Client: The target is the hemin import ATP-binding protein HmuV from Puniceicoccales: MLCADKVSFSYGRRTVVDNVSLAVEPGKVIAILGPNGAGKTSLFRLLSGGEEPEEGTVTLDGKPLKSFAAEALARRRSVLPQTSQLGFNFTVREVVEMGRLPHARVDKSVDEEAVVEQAMAQADIGNFAERHFLSLSGGERQRVHLARCLAQVWPGDSTPAESRYLLLDEPTNNLDISHQHTCLREARLLATKGVGVACILHDFNLALAYADTCVVLFDGMVRASGTVATALTAEVISDVFGVEATMIEHEGQRVLVTLARPD

The starting nanobody, numbered sequentially, is: QVQLQESGGGLVQPGGSLRLSCAASGRLFIIVAYSWFRQAPGKEREFVATASWTGDRTFYADSVQGRFTVSRDNAKNTVYLQMNSLKPEDTAVYYCAILIFDLERGLTYYWGQGTQVTVSS

In silico complex, binder last:
Amino acid sequence: MLCADKVSFSYGRRTVVDNVSLAVEPGKVIAILGPNGAGKTSLFRLLSGGEEPEEGTVTLDGKPLKSFAAEALARRRSVLPQTSQLGFNFTVREVVEMGRLPHARVDKSVDEEAVVEQAMAQADIGNFAERHFLSLSGGERQRVHLARCLAQVWPGDSTPAESRYLLLDEPTNNLDISHQHTCLREARLLATKGVGVACILHDFNLALAYADTCVVLFDGMVRASGTVATALTAEVISDVFGVEATMIEHEGQRVLVTLARPD
Amino acid sequence: QVQLQESGGGLVQPGGSLRLSCAASGRLFIIVAYSWFRQAPGKEREFVATASWTGDRTFYADSVQGRFTVSRDNAKNTVYLQMNSLKPEDTAVYYCAILIFDLERGLTYYWGQGTQVTVSS
Repeated sequence: MLCADKVSFSYGRRTVVDNVSLAVEPGKVIAILGPNGAGKTSLFRLLSGGEEPEEGTVTLDGKPLKSFAAEALARRRSVLPQTSQLGFNFTVREVVEMGRLPHARVDKSVDEEAVVEQAMAQADIGNFAERHFLSLSGGERQRVHLARCLAQVWPGDSTPAESRYLLLDEPTNNLDISHQHTCLREARLLATKGVGVACILHDFNLALAYADTCVVLFDGMVRASGTVATALTAEVISDVFGVEATMIEHEGQRVLVTLARPD
Repeated sequence: QVQLQESGGGLVQPGGSLRLSCAASGRLFIIVAYSWFRQAPGKEREFVATASWTGDRTFYADSVQGRFTVSRDNAKNTVYLQMNSLKPEDTAVYYCAILIFDLERGLTYYWGQGTQVTVSS
């Protein structure tokens, strides 16, 4: 498991993460939710190893995250940041191949070309592998970046001894609704292959549809956590976001509806 | 922290040559590519050339093809831009950039401060 245990972090005197715990479980999707300024980005940085906690610990399969060499950590977890810019027009294949760079000097028993092909096939981008990246739509670029991240932590058909993790920072931001669903479906497919997935989301209904568990942050602290069914309730959303919300059911699927109120 | 130090800019006559270099230092993880960009006054920053992570692939903007040559020295984490047959329209601030595999941010560019190249008669 990739775990944060009672972690805290401050910018100067301003505490932005305060005694937060969460676990990214192999084969599960956890959503990180909360209003802007709730500490989501800072918590994400602590989980990824981009920032050290001032209190508490981040562990990967029981070992402190800071004890991992950078290349060893890059073989165990990948990060899809909120924005990814490429200043040169690489081919789609070249971008996905970049995910294998952390593995370039490890045992050569792995067929690197096959990993890249399988990651592209899973992300449904194999048919434009030779197209140039900058010619793609925003949704297509997102799938290429997701394929790159999948290739980085590819489970393979050999039985790796250690679990792998995918960390997604607002992967649905600025996407139309069709691309939002496609992105999260691909993340869900990774989880079905044993990858632990954590994603920062703004849309509660996407979390209800695609996540197993969630953490709702408010003022740098956990307001609610657990399964999406138990933690992501109309009461929690109304309290945290200051809106009126209700839960409805349609064909066995729960949907949060926020209400327009003039107050 | 990644730091980039460009050098080799200056004033040159049309038809002349300059060689730019850019050395990367600091906490380097996995370098994917070295690139040169330029920005003329009042214009957007534009791509000039890149040397890929193997050094086997180089790519050039159409406006510099045949005149500019990019190369890299992986042992020194340094990239070079040889600029020949310079024209007044090559006048710009030239930026070195490296594309790295950043632990926090994934694939990202780090940028140098830039070096001025001026081509005037």

Consultant: All structures and binding effects here are computed, and none has been tested experimentally.

Client: Binder E104, in CDR3, touches target G50 and forms a salt bridge with target R45. Does E104->A enhance binding?

Consultant: Yes, it is predicted to, and this mutant becomes the running best. Alanine keeps the G50 contact, and binder L107 gains target L86. The salt bridge seems dispensable, perhaps because a small side chain lets the loop settle better.

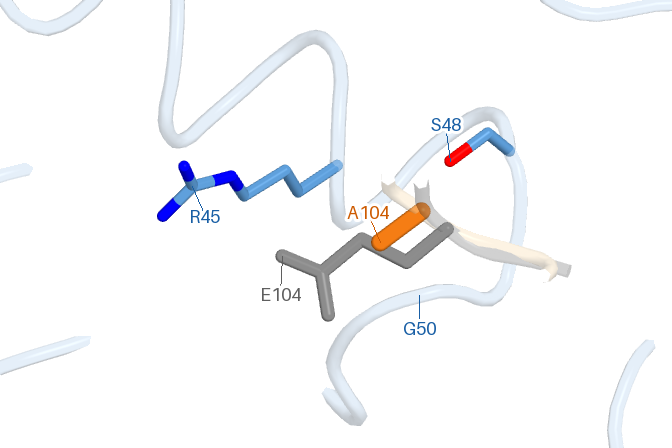
E104->A near target R45, S48 and G50, with the old side chain gray, the new one orange and target residues blue. Only one of the repeated predictions is pictured each time, with dashes for its possible hydrogen bonds; the text counts only contacts that most of the models share.

Client: Would Y34->M, G55->R, L103->V and Y109->E outcompete the running best? Binder Y34 and G55 lack steady contacts, L103 touches target L73, and Y109 lies against target L86 and G87.

Consultant: Yes, by a wide predicted margin, so all four carry forward. R55 pairs with target E97, V103 contacts target A70, L73 and the R77 backbone, and E109 hydrogen-bonds to target G87's backbone. M34 only grazes target F88. The added polar bonds may help, though no substitution is isolated.

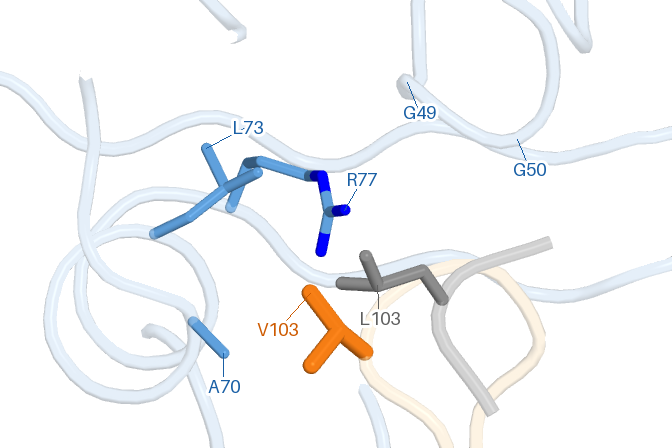
L103->V beside target A70, L73 and R77.

Client: Would S35->V, L99->Y, V103->D and L107->E hurt binding? Besides V103's contacts, binder S35 touches target F88, L99 touches target L86, F88, F90 and M98, and L107 touches target M98 and R148.

Consultant: Yes, they're predicted to hurt. The pose shifts, and although D103 forms salt bridges with target R77 and R148, E107 has no steady partner. The new charges apparently don't repay the lost hydrophobic packing.

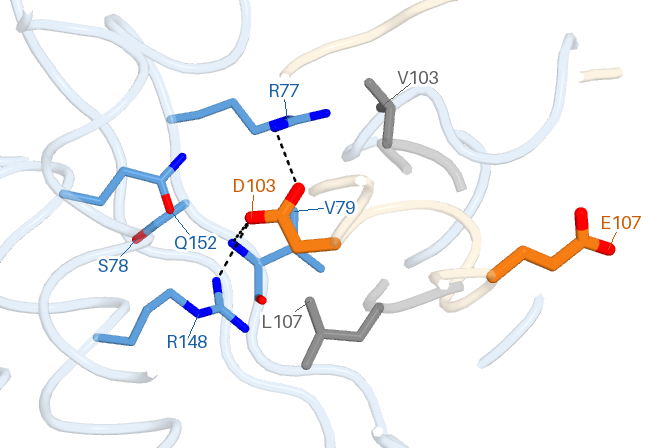
V103->D and L107->E near target R77, V79 and R148, with the old binder overlaid on the new pose.

Client: Binder R55 pairs with target E97, I98 grazes target F88, and L107 meets target M98 and R148. Does the R55->K, I98->K, L107->M mutant bind better?

Consultant: No, predicted binding falls sharply. All three keep their partners, while binder F29 loses target A70, E71 and A74. The local contacts don't explain that loss.

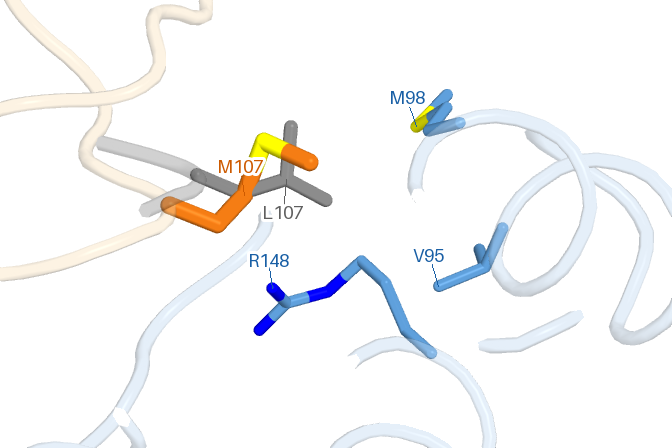
L107->M beside target V95, M98 and R148.

Client: Would A33->P, S35->M, L99->N and L107->H beat the running best? Binder A33 and S35 touch target F88, while L99 and L107 share target M98.

Consultant: No, this mutant is expected to lose badly. No reliable binding arrangement emerges, so there are no contacts to interpret. Proline might distort the strand leaving CDR1, but that is conjecture.

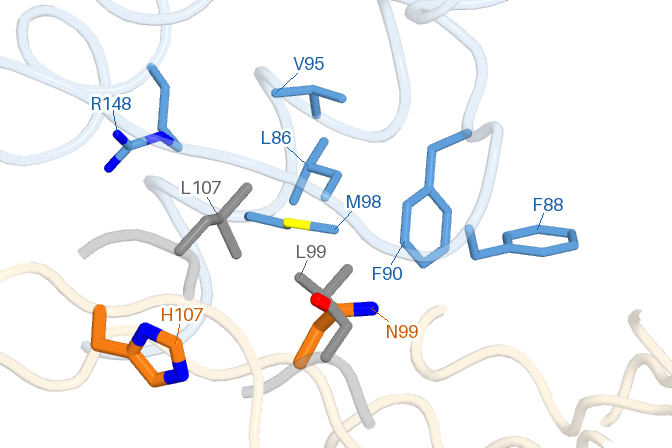
L99->N and L107->H with target L86, F88, F90 and M98.

Client: Binder V103 rests on target A70 and L73, L107 on target M98 and R148, and E109 bonds to target G87. Would V103->L, L107->Y and E109->Q do harm?

Consultant: Yes, a great deal in the prediction. L103 trades target L73 for A74, Y107 loses target M98, and Q109 touches target F88 without the G87 bond. Those lost CDR3 contacts may together account for it.

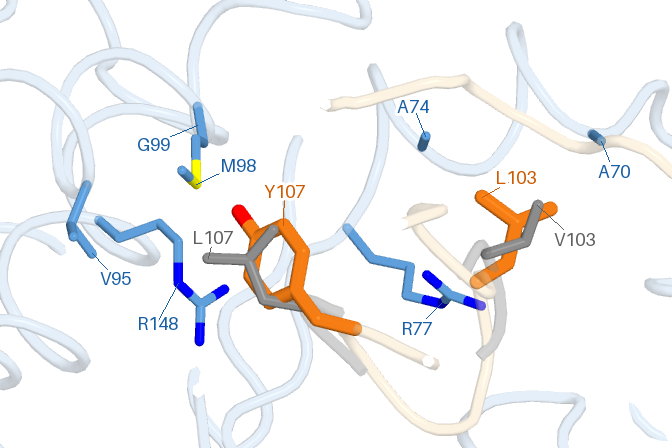
L107->Y and V103->L near target A70, A74, M98 and R148.

Client: Do A33->V, S35->Y and R105->Y strengthen binding? Binder A33 and S35 lie against target F88, and R105 brushes target V79 and P81.

Consultant: No, modelled binding is much weaker. Y35 reaches target F88 and F90, and Y105 meets target R45, but V33 leaves F88 and binder F29 loses its helix contacts. Extra bulk near F88 may displace CDR1.

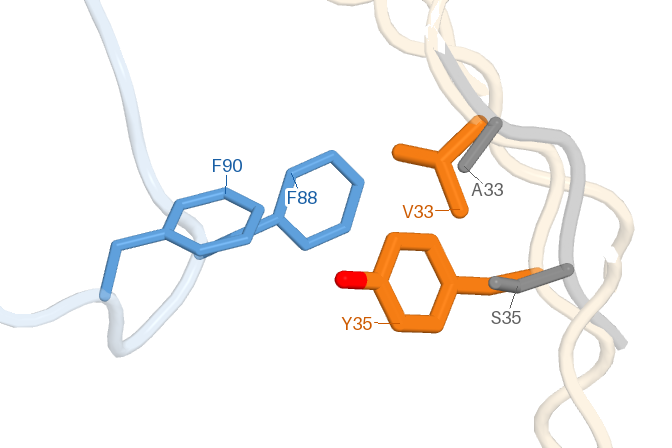
S35->Y and A33->V by target F88 and F90, with the old binder overlaid on the new pose.

Client: Would F29->E, I30->V, L99->F and L107->I outcompete the running best? Binder F29 covers target A70, E71 and A74, I30 touches target L101, L99 sits among target L86, F88, F90 and M98, and L107 meets target M98 and R148.

Consultant: No, they're predicted to fall far behind. The pose moves: E29 keeps only A70, V30 switches to E71, and F99 keeps only F88, though I107 adds L86. An aromatic ring may fit position 99 poorly, as the tyrosine mutant also shifts.

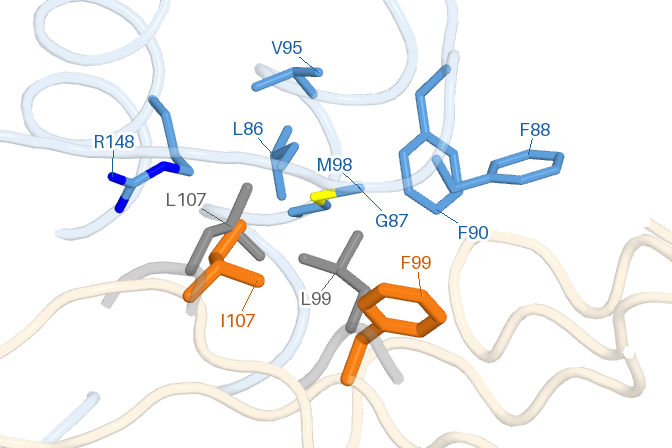
L99->F and L107->I among target L86, F88, F90, M98 and R148.

Client: Would F29->D, W53->R and F101->L hurt? Binder F29 covers that same helix, W53 has no steady partner, and F101 touches target M98, L101, P102 and Q152.

Consultant: No, they should help, according to the prediction, and this is the new running best. D29 keeps only target A70, binder L101 keeps only target P102, and R53 sits near a like charge, R105. The gain is hard to explain, though binder I30 picks up target E71 and P102, and V32 picks up target L101.

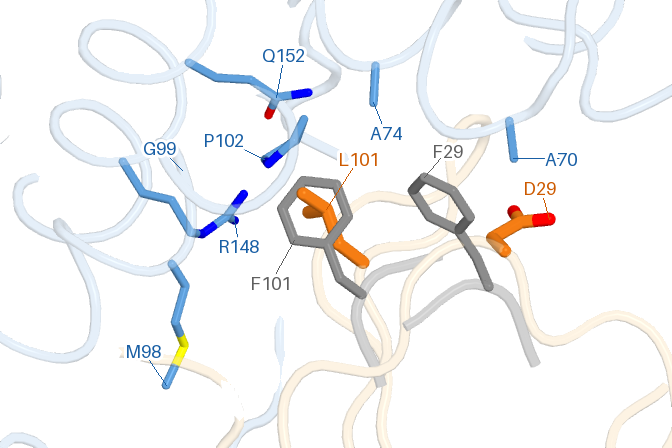
F101->L and F29->D near target A70, A74, M98, P102 and Q152.

Client: Binder S35 touches target F88, R55 pairs with target E97, F59 touches target F90, and L107 meets target L86, M98 and R148. Do S35->N, R55->L, F59->I and L107->F enhance binding?

Consultant: No, computed binding drops steeply. F107 adds target V95 and H145, but L55 gives up the salt bridge, I59 loses contact, and neighboring CDR3 residues lose target P102, L73 and S48. The larger ring may dislodge the loop.

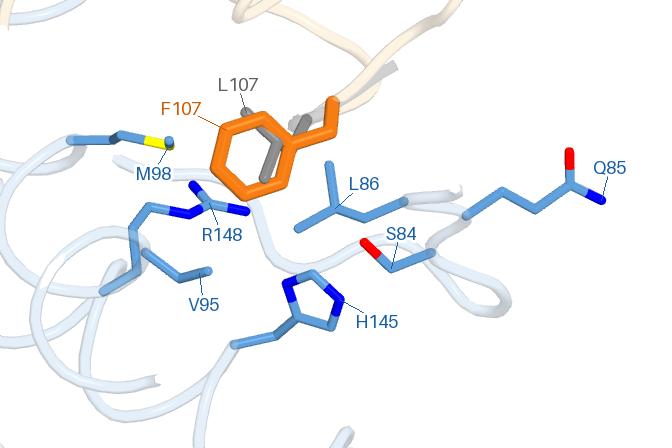
L107->F among target L86, V95, M98, H145 and R148.

Client: Would L101->T, R105->T and E109->G win against the running best? Binder L101 touches target P102, R105 grazes target P81, and E109 contacts target L86, F88 and the G87 backbone.

Consultant: No, a heavy loss is predicted. T105 still grazes P81, but T101 has no steady contact and G109 merely brushes F88. Shorter side chains probably remove support from both sides of CDR3.

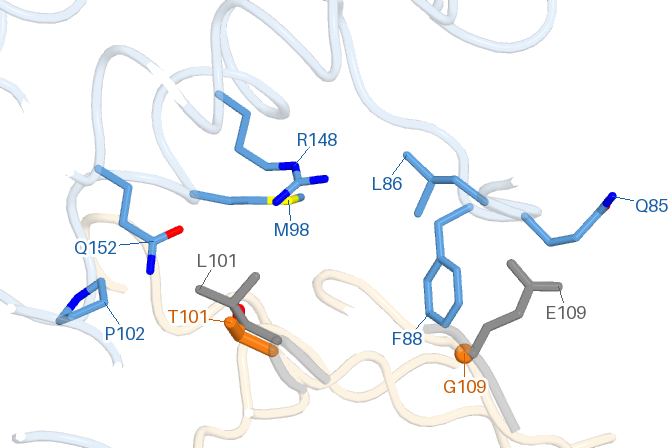
E109->G and L101->T near target L86, F88 and P102.

Client: Binder I30 touches target E71 and P102, T54 touches target E97, and L107 meets target L86, M98 and R148. Would I30->P, T54->G and L107->D weaken binding?

Consultant: Yes, severely, in the model. The pose shifts, P30 and G54 only skim the target, and D107 makes no steady contact. Stripping packing from all three loops is the likely cost.

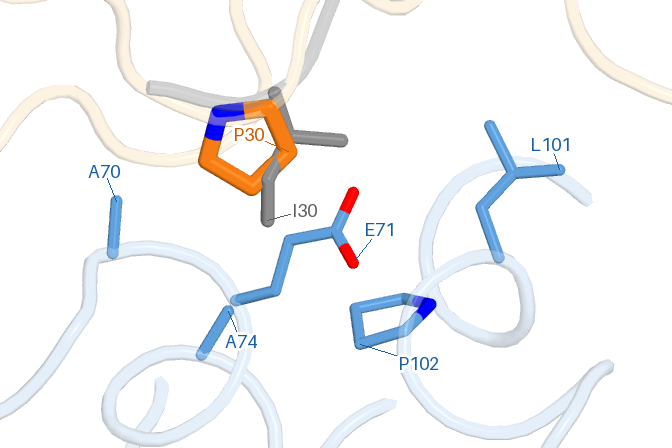
I30->P near target A70, E71, A74 and P102.

Client: Does the T54->I, L99->E, T108->Q mutant improve binding? Binder T54 touches target E97, L99 contacts target L86, F88, F90 and M98, and T108 has no steady partner.

Consultant: Yes, it is predicted to, and it becomes the running best. I54 lies along target E94, E97, M98 and L101, while E99 and Q108 make only glancing contacts. Binder F47 and T50 gain target F88. Isoleucine's nonpolar surface on that helix plausibly offsets the packing lost at 99.

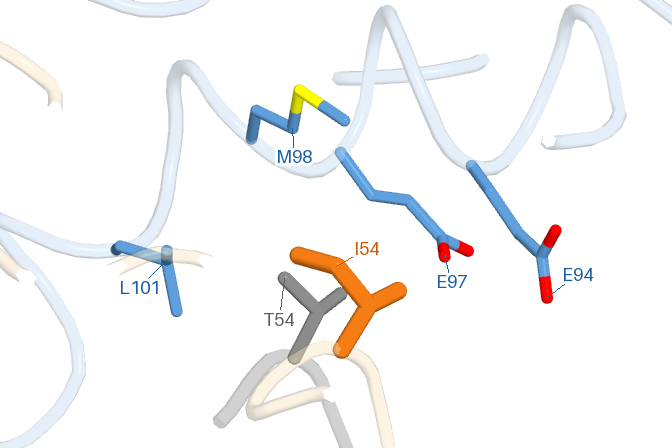
T54->I against target E94, E97, M98 and L101.

Client: Would R27->G, I30->T, V32->L and E109->A outcompete the running best? Binder R27 grazes target G49, I30 touches target E71, L101 and P102, V32 touches target M98 and L101, and E109 bonds to target G87.

Consultant: No, they are expected to lose. L32 keeps its partners, but G27 has none and T30 retains only target L101. A109 loses the G87 bond, which binder E99 takes over, so thinner packing around target L101 and P102 may matter more.

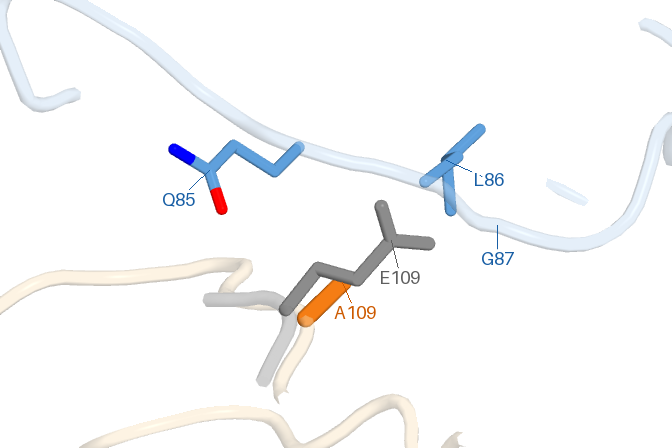
E109->A beside target Q85, L86 and G87.

Client: Binder D29 touches target A70, R57 pairs with target E94, F59 rests on target F88, and G106 brushes target V79 and P81. Would D29->N, R57->S, F59->N and G106->R hurt?

Consultant: Yes, the predicted damage is large. N29 keeps A70 and R106 settles against P81, but S57 and N59 lose contact. Removing both a salt bridge and aromatic packing from CDR2 is the likely reason.

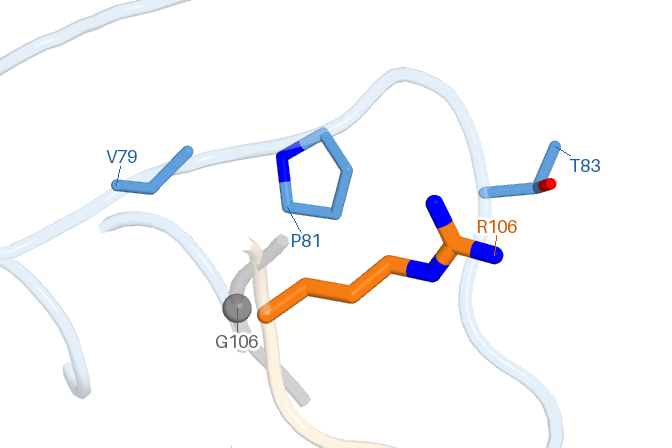
G106->R near target V79, P81 and T83.

Client: Which design is best overall?

Consultant: The one completed by T54->I, L99->E and T108->Q, which has a confidently modelled interface and is predicted to bind far better than the start: QVQLQESGGGLVQPGGSLRLSCAASGRLDIIVAMSWFRQAPGKEREFVATASRIRDRTFYADSVQGRFTVSRDNAKNTVYLQMNSLKPEDTAVYYCAIEILDVARGLQEYWGQGTQVTVSS

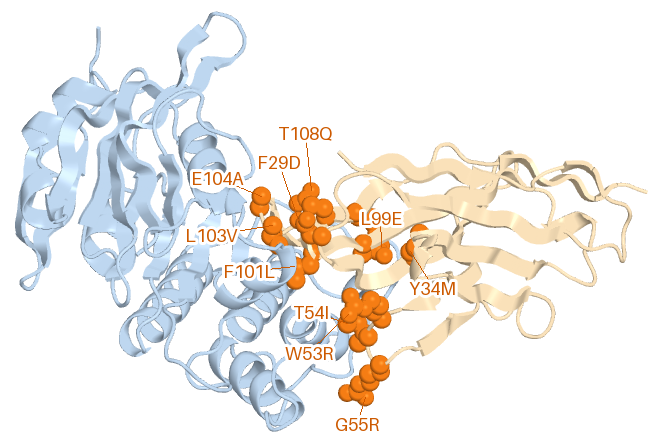
The final complex, with the target pale blue, the binder pale orange and side chains that differ from the start as orange spheres.

Client: What does this target want from a binder?

Consultant: The predictions favor aliphatic side chains against target M98, L101 and P102, supplied by binder I30, V32, I54 and L101. Binder L107 spans target L86, M98 and R148, and every mutant replacing it fares worse. Target F88 suits packing from binder F47, T50 and aromatic F59. Compact V103 and A104 accompany backbone bonds to target R77 and S48.

The favored polar partners are arginines at binder 55 and 57 for target E97 and E94, and glutamate at 109 for target G87's backbone. The predictions discourage acids at 107, aromatics at 99, bulk at 33 and 35, and shortening 30 or 59. More contacts or salt bridges don't guarantee improvement, and since only E104->A comes alone, these preferences are inferences from combinations.